# Substitutions in a minibinder against Clostridia phosphoglycolate phosphatase

The target is phosphoglycolate phosphatase from Clostridia.

Target sequence: MDSIIFDVDGTLWNSTEIVAKAWSEVVRLEPDIHVEITASSLTPLFGKILPEIAQALFPKESKERQLNLINKCCEKEHQFLLKETAPVYPRLEDTLKILSQKYPLYIVSNCQSGYVEVFLQSTGYDHYFKGHLCSGDTGMPKGPNIVQLMKTHRLKSPIYIGDTLGDYTASKEAGIPFVYASYGFGEVPDYDYTIAEPYDLVSLFSK

Starting binder sequence: MTKREKLVQFLQVALNYAGNPELFDKYLKEIEGMSEKEIIDFTAEVMKENGFSDEDVELFKMVFLQ

Computed backbone of the complex, before any changes:
Amino acid sequence: MDSIIFDVDGTLWNSTEIVAKAWSEVVRLEPDIHVEITASSLTPLFGKILPEIAQALFPKESKERQLNLINKCCEKEHQFLLKETAPVYPRLEDTLKILSQKYPLYIVSNCQSGYVEVFLQSTGYDHYFKGHLCSGDTGMPKGPNIVQLMKTHRLKSPIYIGDTLGDYTASKEAGIPFVYASYGFGEVPDYDYTIAEPYDLVSLFSK
Amino acid sequence: MTKREKLVQFLQVALNYAGNPELFDKYLKEIEGMSEKEIIDFTAEVMKENGFSDEDVELFKMVFLQ
């Protein structure tokens, strides 16, 4: 193992409460949109690419309007997350501090452009990570982005830490071990390792 | 990288991911005289032919039509 690649939502922080408030504000300004957005309604959607999320939230709207609405939602959530830091999972910073002394750390996420930067700025954790990539920057979902990040940084044996079926699938397709964050949002059919909190990574990989 | 170079790179990555890397040289030649808009439309069709979901195609368009 030469490096660690993380998802963000459901793995590093739980942004669902703040994001739900931001997206609800956007939707409230649309008089013909009657979708209720809560942290619990977002939980099954987090980790998906934005067009999938927009289709799930606004299934009766045209693709053009779905894109317009989700882009407004993403802009608003960046504002909210910079104003108020979402709760990170227990002992996350202690975990990142210890792991980064032994391994280069990276992020790959199915989020909009700018979201990973918001996470890093909001938490102050930029200095723990060597690089990141997201679907909003590349136009690709997570699997291809993991492969591209490995090529860019010459990673031969990374592991991927995530919490959803999409994370499991992407890790399998990239041919790297998957660590299932059982405290996150989703369920998975299999994993190489599982953690109940971020600090379990120190026990697994930092000894 | 220019937008055109990013589109060409995207096409190569998409074909590799789909298990059809041998098609890249053919398609690179086909897009040689196309505008960026035409390459986007061409690439979306290639994605559909190679098993990418409608949502994957919409993600591609969301990023490259901006």

All structures and effects described here are computed predictions, and none rests on a measurement.

## Phe64Thr

Phe64Thr yields a binder predicted to grip the target far less firmly than the starting design, which remains the incumbent. Phe64, on binder helix 4, only grazes target Thr138, yet with threonine there the binder cannot be placed on the target with confidence. So slight a contact does not explain so large a loss.

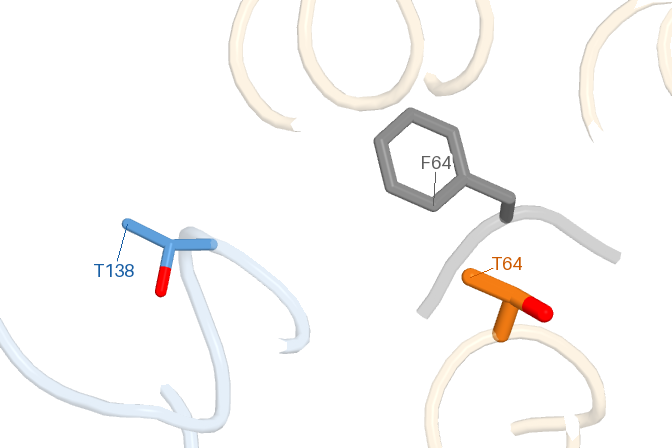
Phe64Thr beside target Thr138, with the old side chain in gray, the new one in orange and target residues in blue. Only one of the repeated predictions is pictured each time, with dashes for its possible hydrogen bonds; the text counts only contacts that most of the models share.

## Leu59Ala

Carrying Leu59Ala, the binder is expected to attach far less firmly. Leu59 reaches from helix 4 into a patch formed by target Ile49, Pro51, Ser135, Gly139, Met140 and Pro141. The variant has no reliable bound arrangement, probably because a methyl group leaves much of this largely nonpolar patch uncovered.

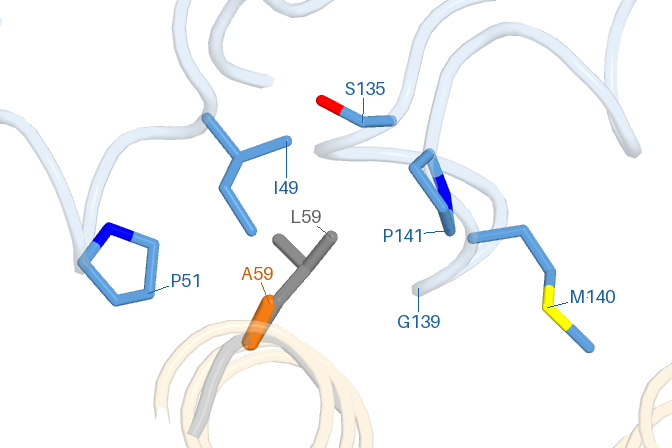
Leu59Ala, overlaid on the incumbent's pose, with target Ile49, Pro51, Ser135, Gly139, Met140 and Pro141.

## Gln9Ser

With Gln9Ser, the design is predicted to bind far worse than the incumbent. Gln9, on binder helix 1, has no persistent partner on the target, and the serine variant's position on the target is uncertain. The contacts leave this result unexplained.

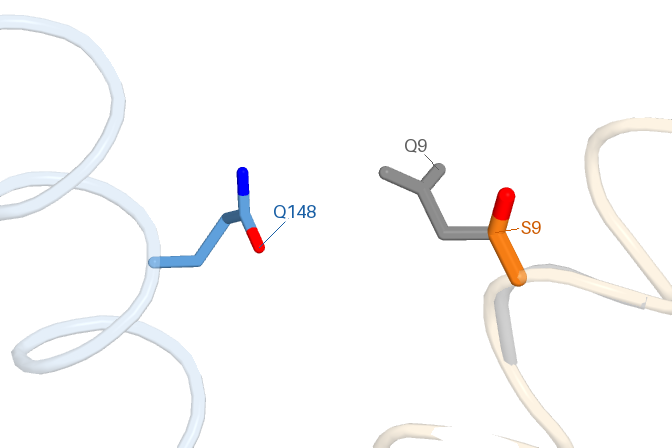
Gln9Ser, overlaid on the incumbent's pose, near target Gln148.

## Leu59Gln

Leu59Gln yields a binder whose modelled grip is far weaker than the incumbent's. The leucine's packing around target Ile49, Pro51 and Met140 gives way to a complex with no well-defined geometry. Glutamine keeps roughly the bulk of leucine but ends in a polar amide, so this result and that of alanine together suggest that the site needs both size and hydrophobicity.

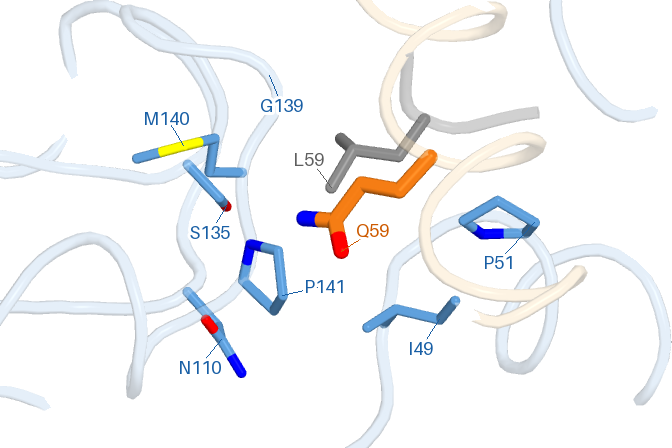
Leu59Gln among target Ile49, Pro51, Asn110, Ser135, Gly139, Met140 and Pro141.

## Val13Leu

Carrying Val13Leu, the binder is predicted to attach much less firmly. Val13 on helix 1 rests against target Met140, whereas the leucine variant finds no convincing fit. Both side chains are hydrophobic, so the likely difficulty is shape: the longer leucine may keep the helix from seating closely.

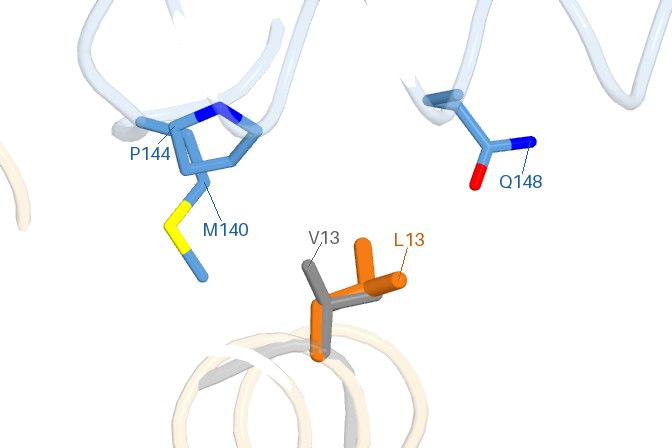
Val13Leu, overlaid on the incumbent's pose, with target Met140, Pro144 and Gln148.

## Tyr17Phe

With Tyr17Phe, the design is expected to bind much like the incumbent, and tyrosine is retained. Tyr17 on binder helix 1 lies against target Gly143 and Pro144 and hydrogen-bonds to Glu173. Phenylalanine gives up that bond but keeps the packing and also touches target Val147 and Glu173, while binder Glu58 gains contact with target Lys63. The ring appears to matter more than its hydroxyl.

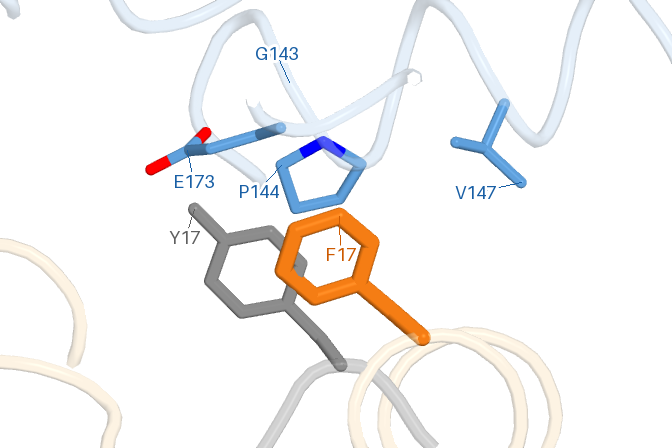
Tyr17Phe with target Gly143, Pro144, Val147 and Glu173.

## Met62Glu

Met62Glu yields a binder predicted to hold the target far less firmly than the incumbent does. Met62 on helix 4 lies against target Leu50 and Leu67, and no dependable complex emerges with glutamate in its place. A carboxylate, which is costly to strip of water, is plausibly a poor neighbor for these leucines.

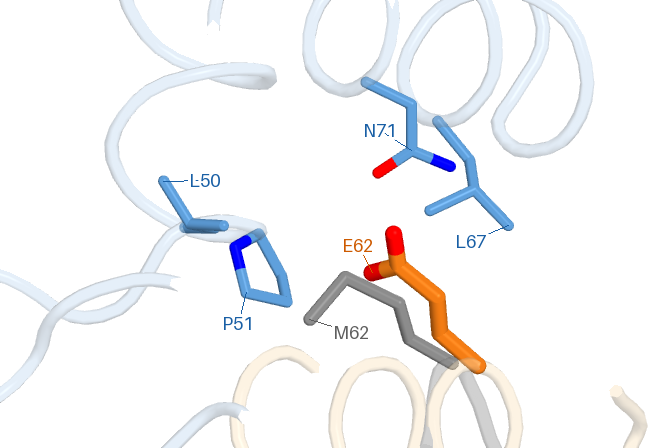
Met62Glu, overlaid on the incumbent's pose, with target Leu50, Pro51, Leu67 and Asn71.

## Phe10Asn

Carrying Phe10Asn, the binder is expected to attach more firmly, and this variant becomes the incumbent. Phe10 on helix 1 covers target Gly139 and Met140. Asparagine still touches Met140 and adds a hydrogen bond to the backbone of target Thr138. Binder Met47 and Phe52 also come into contact with Met140, and binder Tyr17 packs against target Glu173. The smaller amide may both satisfy an exposed backbone group of the target loop and let neighboring side chains close around the methionine.

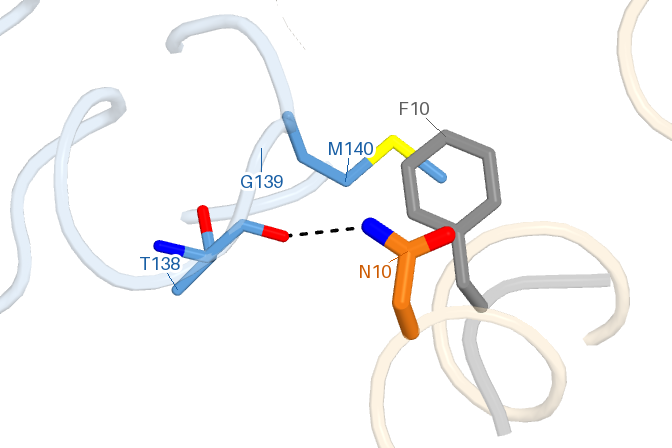
Phe10Asn with target Thr138, Gly139 and Met140.

## Met62Glu in the Asn10 background

With Met62Glu added to Phe10Asn, the design is predicted to bind far worse than the incumbent. This time a bound arrangement is defined: binder Glu62 exchanges the methionine's contacts with target Leu50 and Leu67 for contact with Pro51 and a salt bridge to Lys63.

Elsewhere, binder Lys6 gains bonds to target Ser113 and Asp137, and binder Gln9 meets target Thr138. Binder Tyr17 loses its hydrogen bond to target Glu173, and binder Glu55 and Glu58 leave target Glu52 and Pro51, respectively. The new polar interactions apparently cannot make up for the hydrophobic packing at position 62.

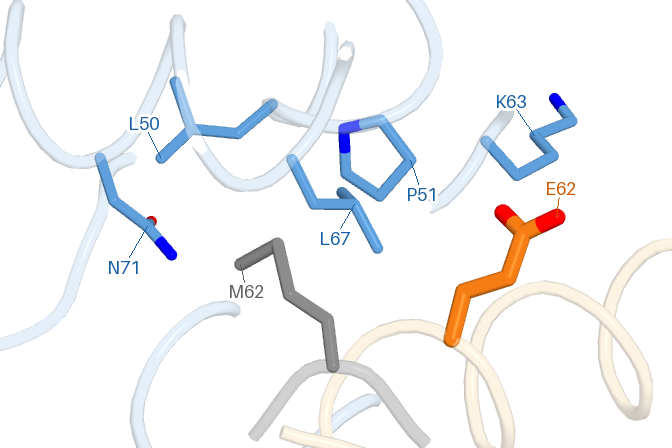
Met62Glu with target Leu50, Pro51, Lys63, Leu67 and Asn71.

## Glu58Ala

Glu58Ala yields a binder predicted to grip about as firmly as the incumbent, and it is not carried forward. At this helix 4 position, alanine touches target Pro51 just as glutamate does. That contact probably needs only the base of the side chain, with the charge adding little in this background.

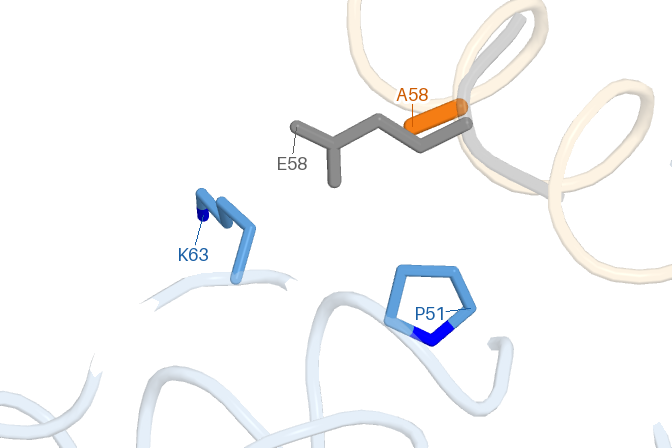
Glu58Ala with target Pro51 and Lys63.

## Gln12Asp

Carrying Gln12Asp, the binder is expected to attach more firmly, and the substitution joins Phe10Asn in the incumbent. Gln12 on helix 1 makes no lasting contact, whereas aspartate hydrogen-bonds to Gln148 and forms a salt bridge with Lys151, both on a target helix. Pairing an acid with this lysine is a likely source of the gain.

Other contacts shift too. Binder Lys6, Gln9 and Asn16 engage target Asp137, Thr138 and Gln148, respectively. Binder Tyr17 loses its hydrogen bond to target Glu173, and binder Glu55 and Leu59 lose touch with target Glu52 and Ser135.

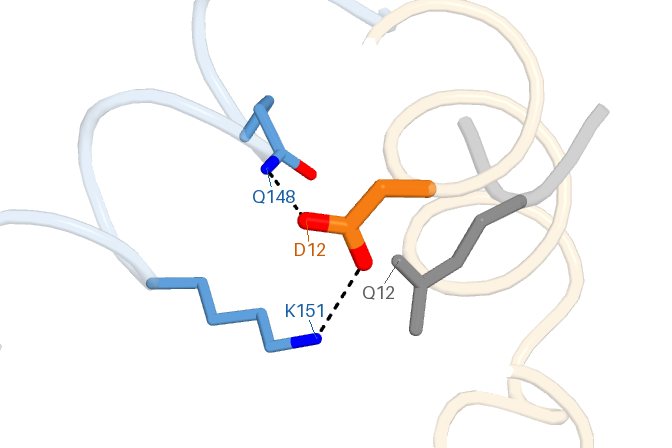
Gln12Asp with target Gln148 and Lys151.

## Asp12Glu

With Asp12Glu, the design is predicted to bind worse than the incumbent, so aspartate stays. Glutamate leans against target Gln148 without the hydrogen bond and forms no salt bridge to Lys151, although binder Asn10 gains packing against target Met140. Because the charge is unchanged, the extra methylene presumably carries the carboxylate out of alignment with its partners.

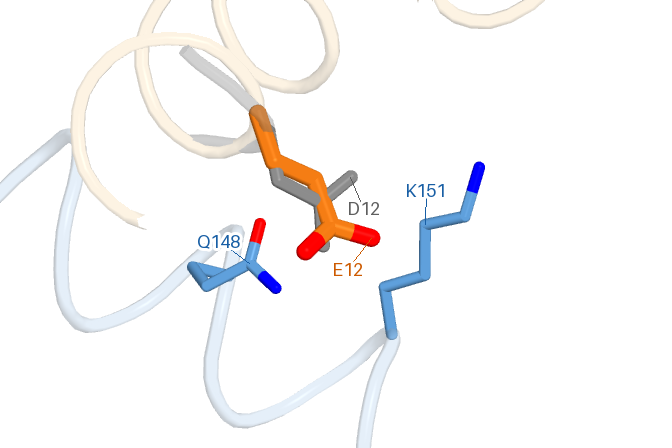
Asp12Glu with target Gln148 and Lys151.

## Phe52Ala

Phe52Ala yields a binder whose computed grip roughly matches the incumbent's, and phenylalanine is kept. Phe52 sits in a binder loop and touches target Met140. Alanine there has no stable contact, but binder Ala14 now meets Met140, which may compensate for the missing ring.

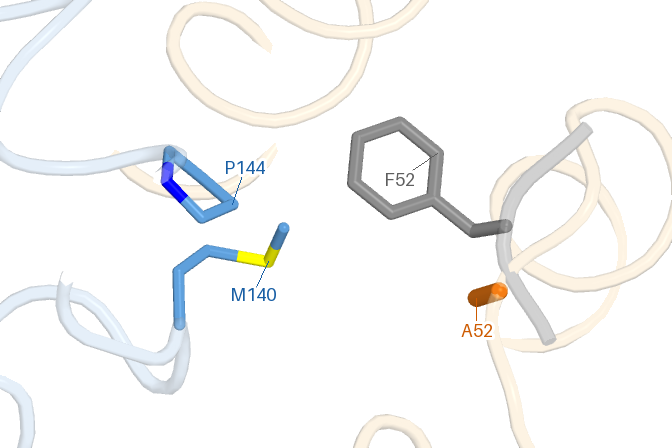
Phe52Ala with target Met140 and Pro144.

## Phe64Arg

Carrying Phe64Arg, the binder is predicted to attach more firmly, and the substitution enters the incumbent. Phe64 on helix 4 rests against target Thr138 in this background, and arginine forms a hydrogen bond to that residue's backbone. A long hydrogen-bond donor may reach a group that threonine cannot, although the threonine variant comes from a different background.

Binder Tyr17 and Glu55 recover their interactions with target Glu173 and Glu52, and binder Phe52 meets target Pro141. In exchange, binder Lys6 loses its salt bridge to target Asp137, binder Gln9 leaves target Thr138, and binder Asp12 loses its hydrogen bond to target Gln148.

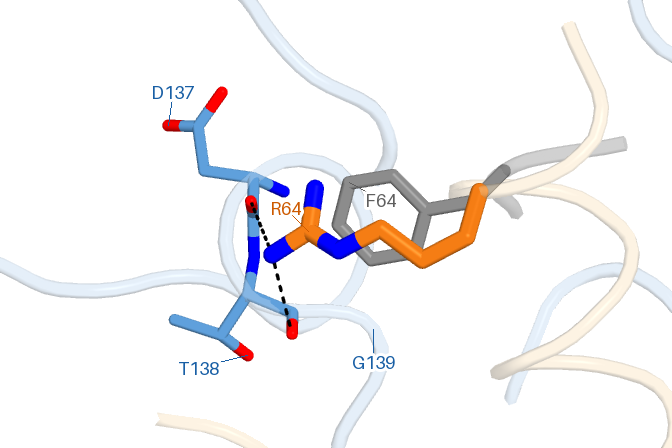
Phe64Arg with target Asp137, Thr138 and Gly139.

## Asn16Glu

With Asn16Glu, the design is expected to bind better than the incumbent and replaces it. Asn16 on binder helix 1 only brushes target Lys151. Glutamate lies along target Val147 and forms a salt bridge with the lysine, which binder Asp12 also engages. Added reach and negative charge both seem to suit this part of the target helix.

Binder Gln9 now packs against target Gln148 and hydrogen-bonds to it, and binder Asn10 touches target Met140. Binder Val13 and Met62 lose contact with target Met140 and Leu50, respectively, and the hydrogen bond from binder Tyr17 to target Glu173 lapses.

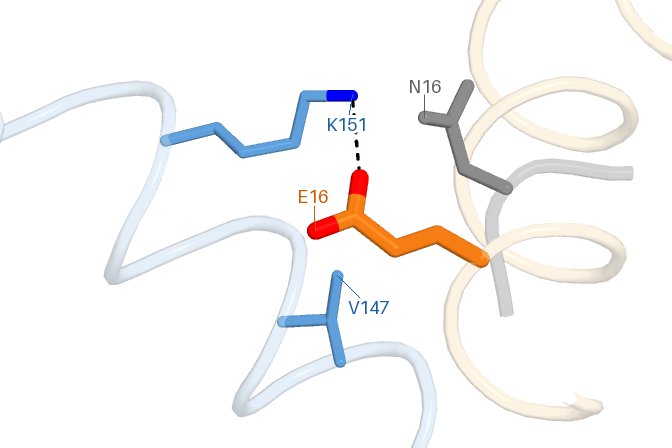
Asn16Glu with target Val147 and Lys151.

## Ala14Gly

Ala14Gly yields a binder predicted to hold the target about as firmly as the incumbent, which is unchanged. Ala14 on helix 1 packs against target Met140, which glycine scarcely reaches. Binder Phe52 gains contact with Met140 as binder Phe60 loses it, suggesting that the residues around the methionine can rearrange at little cost.

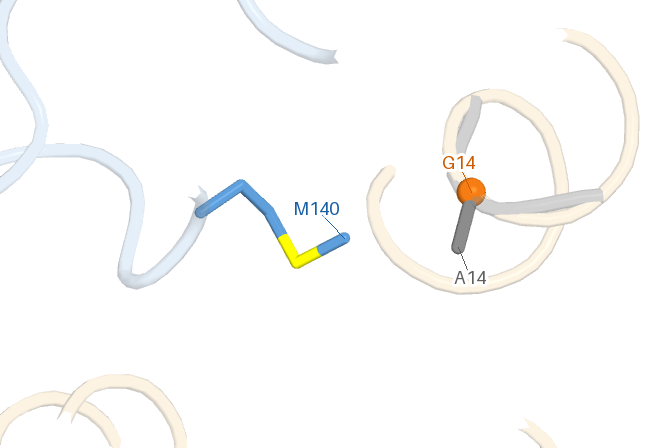
Ala14Gly beside target Met140.

## Ala14Ser

Carrying Ala14Ser, the binder is expected to attach with about equal firmness, and alanine is retained. Serine makes only glancing contact with target Met140, while binder Val13 gains contact with target Pro144. As with glycine, the result implies that alanine's packing here contributes little.

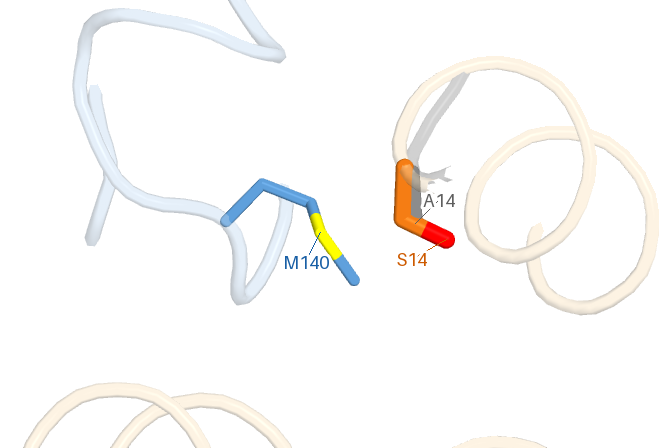
Ala14Ser beside target Met140.

## Phe10Asn/Gln12Asp/Asn16Glu/Phe64Arg

The best design of the series carries Phe10Asn/Gln12Asp/Asn16Glu/Phe64Arg. It is predicted to bind far better than the starting design, and its interface is modelled with confidence.

Final binder sequence: MTKREKLVQNLDVALEYAGNPELFDKYLKEIEGMSEKEIIDFTAEVMKENGFSDEDVELFKMVRLQ

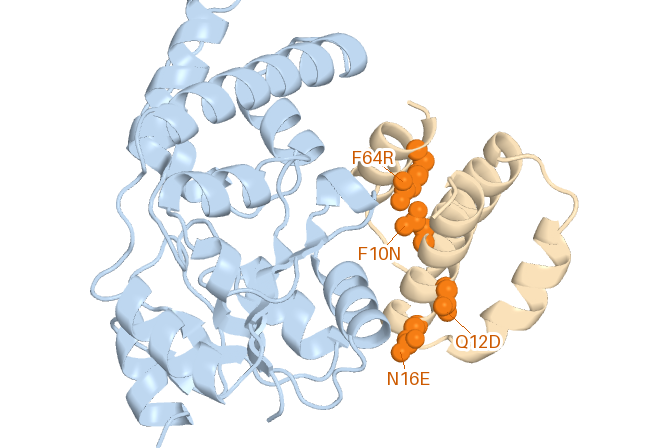
The whole final complex, with the target in pale blue, the binder in pale orange and the side chains that differ from the start as orange spheres.

## What the predictions favor

The predictions favor a binder whose helices 1 and 4 engage the target loop from Gly139 to Pro141 and the helices beside it. On helix 4, they call for substantial hydrophobic side chains: Leu59 against that loop and target Ile49 and Pro51, and Met62 against target Leu67. Around target Thr138, they favor side chains that can hydrogen-bond to the backbone, with binder Asn10 and Arg64 each preferred to phenylalanine.

On helix 1, acidic side chains facing target Lys151 are favored, with the short aspartate at position 12 and glutamate at position 16. Binder Gln9 and the compact Val13, which in the final model meet target Gln148, are best retained. An aromatic ring at binder position 17 covers target Gly143 and Pro144 about equally well with or without a hydroxyl. Binder positions 52 and 58 tolerate alanine, and position 14 accepts glycine or serine.

In the backgrounds examined, the predictions argue against a small or polar residue at binder position 59, a lengthened side chain at 12 or 13 (glutamate for aspartate, leucine for valine), serine at 9 and threonine at 64. They also argue against glutamate at 62, even when it gains a salt bridge.